Editing an antibody against a Streptomyces phosphopantetheine-binding protein

The target was a phosphopantetheine-binding protein from Streptomyces, or possibly one domain of it. The site was a mostly helical surface where several arginines lay beside hydrophobic side chains, and the binder was an antibody Fv.

Target sequence: MNTEAPRSADEIRAAVAALISPEPEDIPDHANLVLLGLTSLDLMRLSGRWRRGGIPVKFESLVADPTIEGWVRHVAAVTADS

Starting design: VH: QVQLQESGPGLVKPSETLSLTCTVSGFSITDDLWHWVRQAPGKGLEWLGVIAMNGFTSYNTPFTSRLTISVDTSKNQFSLKLSSVTAADTAVYYCAREDLRTLDHWGQGTLVTVSS VL: EIVLTQSPDFQSVTPKEKVTITCRASQSVSSNLHWYQQKPDQSPKLLIKHASTLESGIPSRFSGSGSGTDFTLTINSLEAEDAATYYCQQSYTTLSTFGQGTKLEIK

All structures here were computed, and every change in binding is a prediction rather than a measurement. Numbering runs sequentially along each chain, not by an antibody scheme. Each variant was made from the best design so far, called the reference, and compared with it.

1. Heavy-chain L33V, in CDR-H1, was predicted to bind worse than the starting design. The leucine had rested against target R45. Valine is shorter and branches nearer the backbone, so it may have fitted less well in these surroundings, but the variant could not be placed reliably on the target.

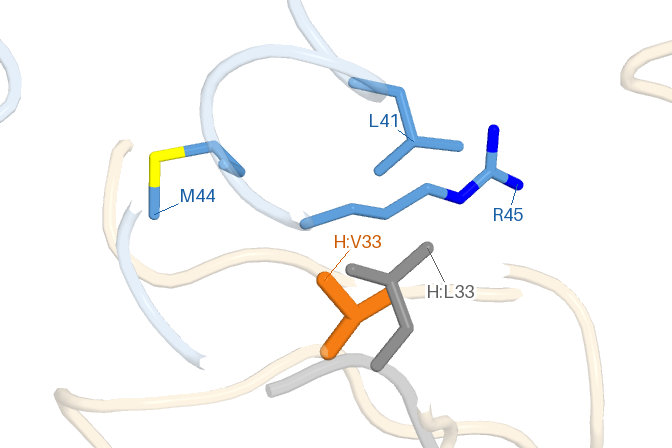
Heavy-chain L33V beside target L41, M44 and R45, with the old side chain in gray, the new one in orange and target residues in blue. Each close-up shows one of several predicted models, with close polar atoms joined by dashes; the text follows the consensus of the predictions, so the two can differ.

2. With heavy-chain L33A, predicted affinity decreased. Alanine keeps only a methyl group, which probably offered target R45 less surface than leucine had. The modelled complex was too uncertain to confirm this.

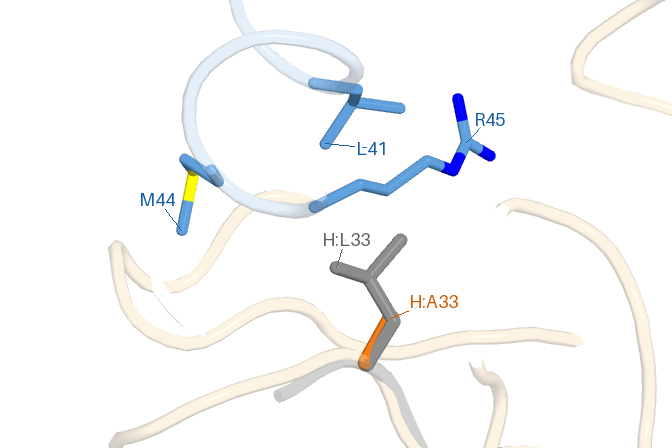
Heavy-chain L33A, overlaid on the reference pose, with target L41, M44 and R45.

3. Heavy-chain N54E in CDR-H2 and E98Q in CDR-H3 together had a strongly negative predicted effect. In the reference, heavy-chain N54 touched target M44, and heavy-chain E98 formed a salt bridge with target R45. The edits put a charge where a methionine had been the neighbour and neutralized the arginine's partner. Either could have hurt, and no dependable structure emerged to separate them.

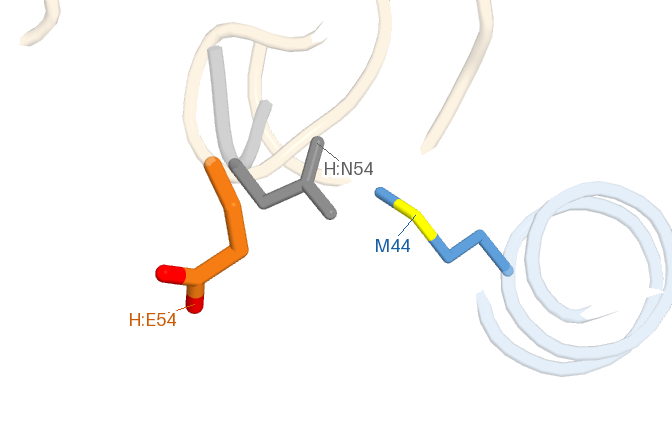
Heavy-chain N54E, overlaid on the reference pose, with target M44.

4. Heavy-chain L100E, in CDR-H3, was predicted to bind worse. The leucine had nestled against target L19, R45 and R49. An acid might seem a natural partner for arginines, but their long carbon stems also make good packing surfaces. The new contacts were uncertain, though lost hydrophobic packing is a plausible cause.

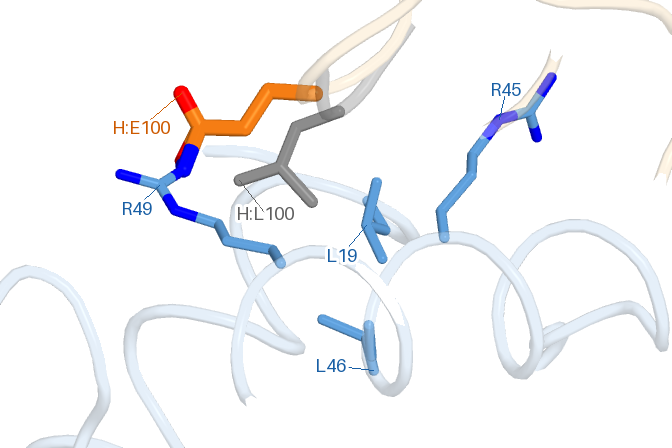
Heavy-chain L100E among target L19, R45, L46 and R49.

5. Combining heavy-chain F27G in CDR-H1 with D99E in CDR-H3 decreased predicted affinity. The phenylalanine had leaned on target R52, while the aspartate made salt bridges with target R49 and R52. Glycine removes the ring and loosens the backbone, and glutamate carries the same charge farther out. Without a trustworthy pose, neither edit could be singled out.

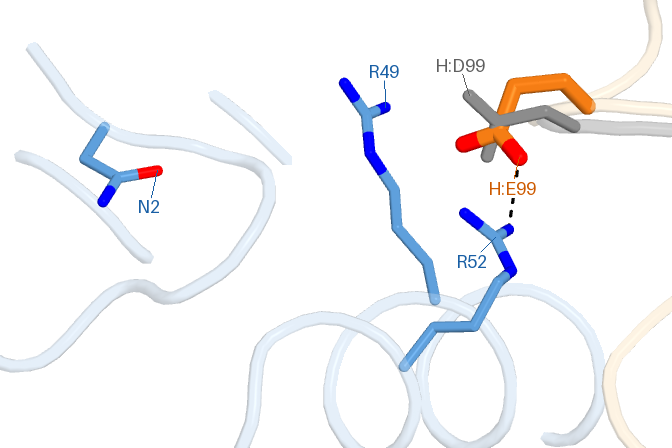
Heavy-chain D99E with target N2, R49 and R52.

6. The predicted effect of heavy-chain D32E in CDR-H1 plus A52M in CDR-H2 was negative. The aspartate had paired with target R52, and the alanine had touched target M44. Both replacements are longer, so crowding is one possible explanation, although their positions could not be established.

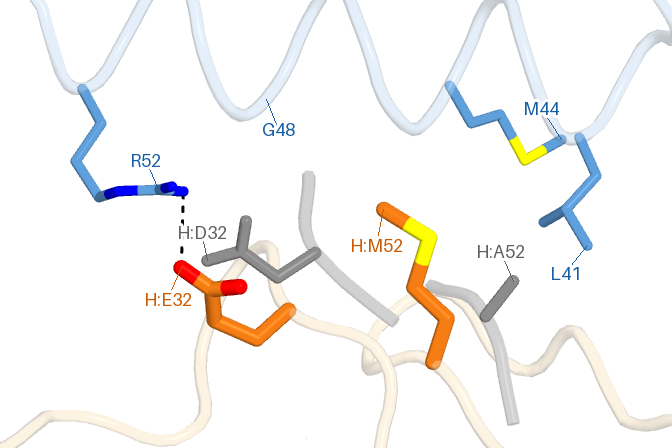
Heavy-chain D32E and A52M with target L41, M44, G48 and R52.

7. Heavy-chain N54V was predicted to bind worse. The asparagine's neighbour, target M44, is hydrophobic, yet a small hydrophobic replacement did not help. Valine's short, branched shape may have been a poor match, but the model left its contacts unresolved.

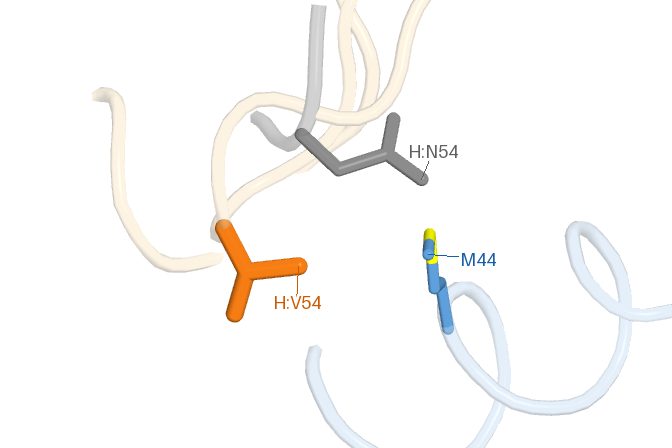
Heavy-chain N54V next to target M44.

8. Heavy-chain R101I, in CDR-H3, decreased predicted affinity. This arginine had lain against target L19 and R45 and formed a salt bridge with target D42. Isoleucine would remove any repulsion from target R45, but would also give up the bridge and some reach. Those losses may have mattered more, though the variant's pose was unreliable.

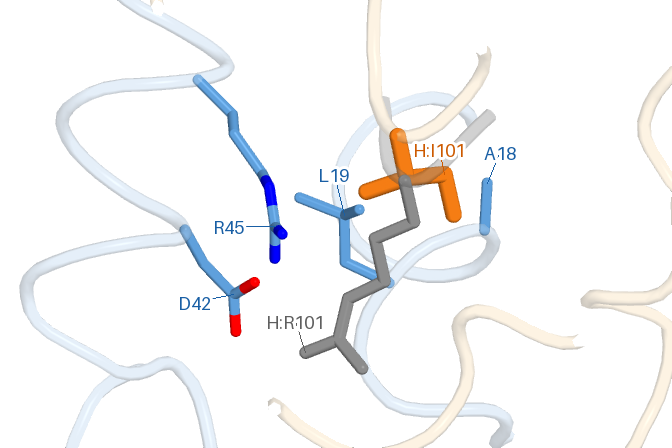
Heavy-chain R101I with target A18, L19, D42 and R45.

9. For heavy-chain D32P, the predicted effect was negative. Proline cannot replace the aspartate's salt bridge with target R52, and it restricts the loop's backbone. Either could account for the result, since the prediction did not settle on a clear arrangement.

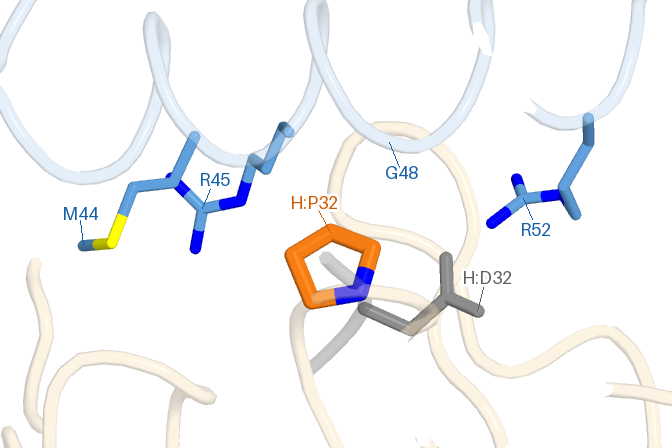
Heavy-chain D32P with target M44, R45, G48 and R52.

10. Heavy-chain D99Y was predicted to bind much worse. A compact acid that had engaged target R49 and R52 became a bulky, neutral ring. Where the ring went was unclear. Together with variant 5, this suggested that the spot suited a short, negatively charged side chain.

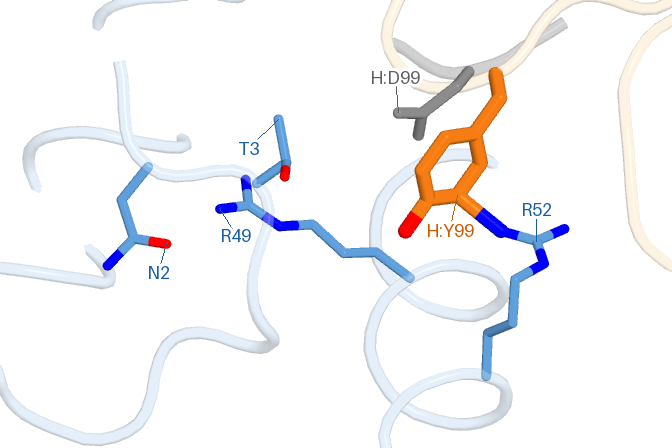
Heavy-chain D99Y with target N2, T3, R49 and R52.

11. With heavy-chain N54E and E98R, predicted affinity decreased. The first edit altered the contact with target M44, and the second replaced the acid facing target R45 with a like charge. Yet the drop was smaller than in variant 3, which differed only by having neutral glutamine there. Charge alone did not explain that order, and the uncertain structure offered no answer.

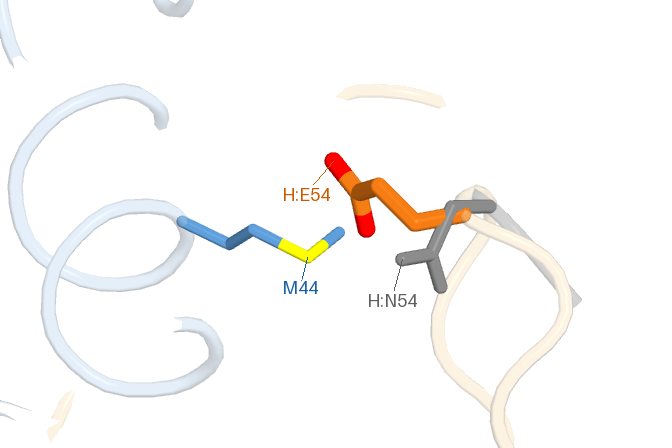
Heavy-chain N54E near target M44, with the variant superimposed on the reference pose.

12. Heavy-chain L100Q had a negative predicted effect. Glutamine is about the size of the glutamate in variant 4 but uncharged, so the two results pointed to polarity more than charge. A more hydrophobic side chain probably suited target L19 and the stems of R45 and R49, although neither variant gave dependable contacts.

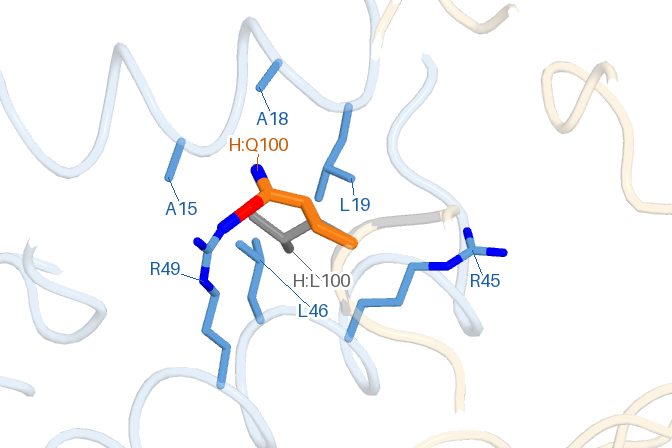
Heavy-chain L100Q among target A15, A18, L19, R45, L46 and R49.

13. The variant carrying heavy-chain L33Y and, in CDR-H2, F56D was predicted to bind far worse. The leucine had met target R45, and the phenylalanine had covered target L41. Tyrosine may have been too bulky, or aspartate too polar for a leucine neighbour. With paired edits and no firm pose, both explanations remained open.

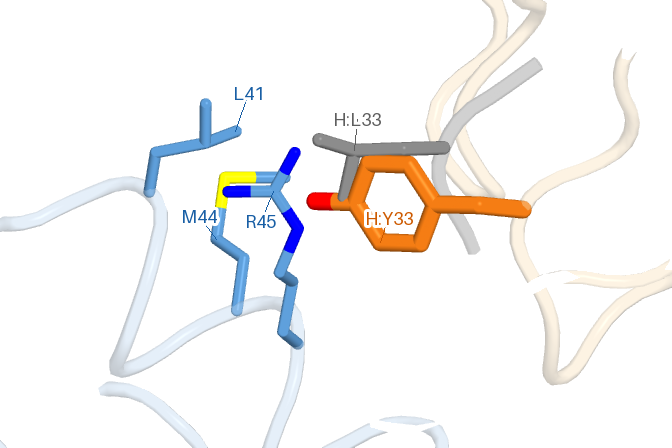
Heavy-chain L33Y with target L41, M44 and R45.

14. Heavy-chain R97W and E98L, adjacent in CDR-H3, decreased predicted affinity sharply. The arginine had pressed against target R52 despite their like charges, and the glutamate had bridged to target R45. The new geometry was in doubt. Every variant lacking the acid at heavy-chain 98 had fared worse, but each also carried a second edit.

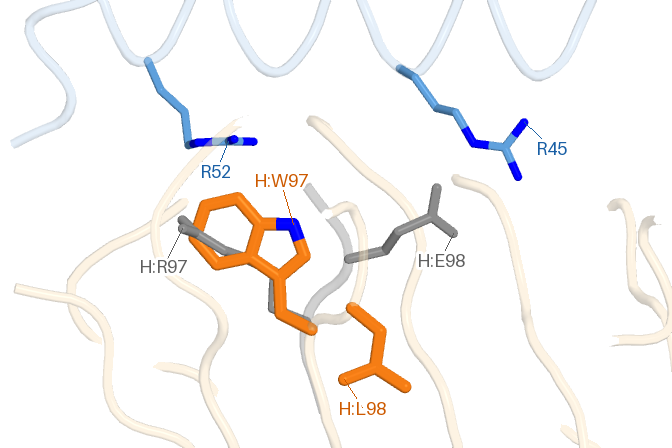
Heavy-chain R97W and E98L, overlaid on the reference pose, with target R45 and R52.

15. Heavy-chain L100Y left predicted affinity about unchanged. Tyrosine kept the leucine's contacts with target L19, R45 and R49, reached target A18 and L46, and hydrogen-bonded to the backbone of target A15. Meanwhile, heavy-chain E98 lost its packing against target R45, as did heavy-chain R101 against target L19. Gains and losses may have cancelled, and the starting design remained the reference.

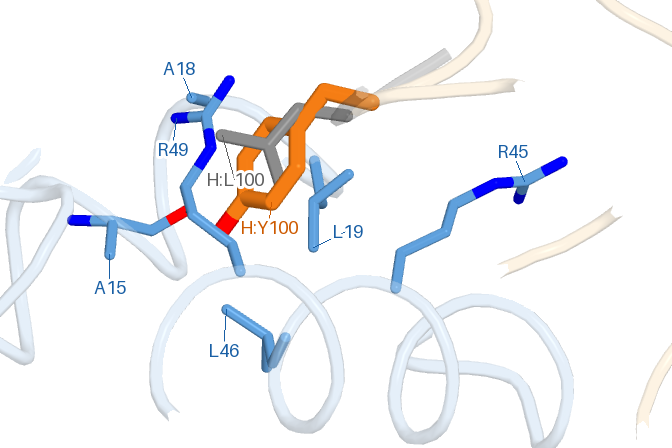
Heavy-chain L100Y among target A15, A18, L19, R45, L46 and R49.

16. Heavy-chain E98D was predicted to bind much better. Aspartate, one methylene shorter, kept both the packing and the salt bridge with target R45. Elsewhere, light-chain N32 gained a hydrogen bond to the backbone of target L19. The local contacts did not explain so large a gain, but the shorter acid may have let the antibody settle in a way that engaged the light chain. This variant became the reference.

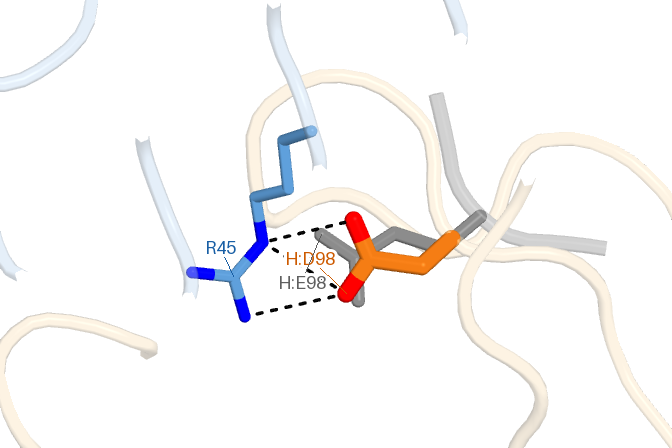
Heavy-chain E98D beside target R45.

17. Light-chain N32Q, in CDR-L1, increased predicted affinity. Glutamine retained the hydrogen bond to the backbone of target L19 and added one to that of target A18. It carries the same amide on a longer arm, which probably brought more of the helix backbone within reach. The edit was carried forward alongside heavy-chain E98D.

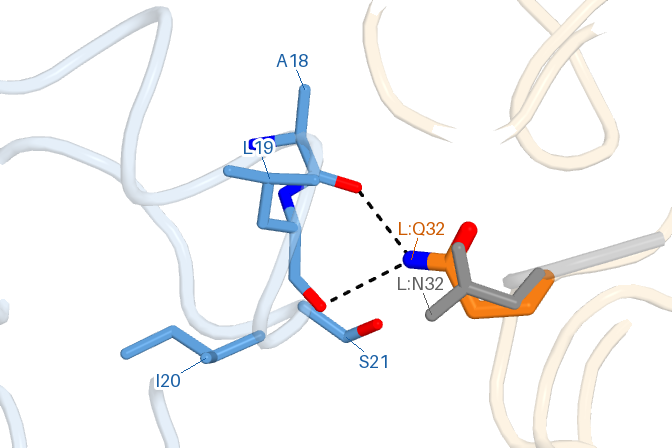
Light-chain N32Q with target A18, L19, I20 and S21.

18. Heavy-chain L33V and N54F together had a positive predicted effect, and both were kept. Valine touched target L41 as well as R45, while phenylalanine kept the contact with target M44 and extended to target F59. Nearby, heavy-chain M53 gained contact with target F59 and heavy-chain F56 with target M44, and heavy-chain D32 took over from D31 against target G48. Fuller coverage of the hydrophobic patch is a plausible explanation. Heavy-chain L33V alone had been unfavorable in variant 1, so either its surroundings now suited it or the phenylalanine outweighed its cost.

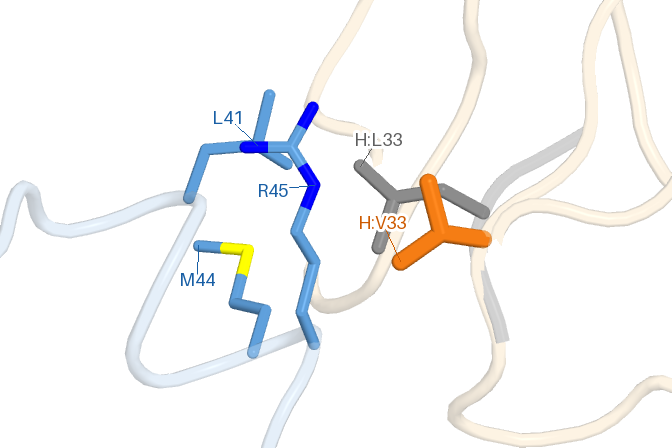
Heavy-chain L33V with target L41, M44 and R45.

The best design was variant 18, carrying heavy-chain L33V, N54F and E98D and light-chain N32Q. It was predicted to bind much better than the starting design, and its interface was modelled with confidence.

Final design: VH: QVQLQESGPGLVKPSETLSLTCTVSGFSITDDVWHWVRQAPGKGLEWLGVIAMFGFTSYNTPFTSRLTISVDTSKNQFSLKLSSVTAADTAVYYCARDDLRTLDHWGQGTLVTVSS VL: EIVLTQSPDFQSVTPKEKVTITCRASQSVSSQLHWYQQKPDQSPKLLIKHASTLESGIPSRFSGSGSGTDFTLTINSLEAEDAATYYCQQSYTTLSTFGQGTKLEIK

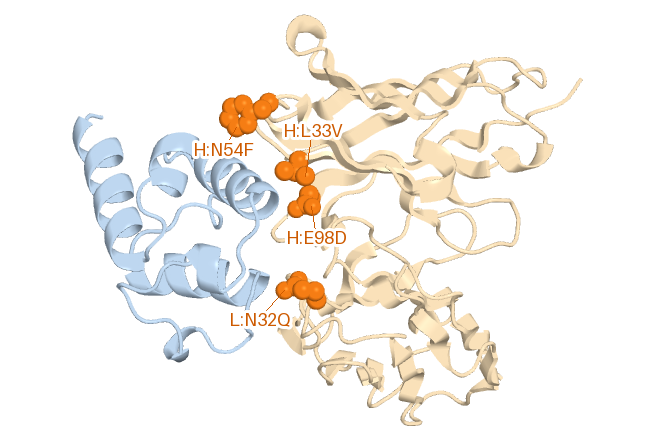
The whole final complex, with the target in pale blue, the binder in pale orange and side chains that differ from the start as orange spheres.

Against this target, the predictions favored short acids facing the arginines. Heavy-chain D31 paired with target R51, heavy-chain D32 with target R52, heavy-chain D98 with target R45, and heavy-chain D99 with target R49 and R52. Length mattered most clearly at heavy-chain 98, where aspartate was strongly preferred to glutamate. The reverse pairing, heavy-chain R101 with target D42, also appeared worth keeping.

Around those charges, the predictions favored hydrophobic cover for target L41, M44 and F59, supplied jointly by heavy-chain V33, M53, F54 and F56. Heavy-chain 100 accepted leucine or tyrosine against target L19 and the arginine stems, and light-chain 32 did better with an amide long enough to reach the backbone of target A18 and L19.

The single edits to avoid, all in the heavy chain, were proline at 32, tyrosine at 99, glutamate or glutamine at 100, isoleucine at 101, valine at 54, and shrinking 33 on its own in the starting design. Removing the acid at heavy-chain 98 or the ring at heavy-chain 27 or 56 also looked unfavorable, although that evidence came only from paired edits.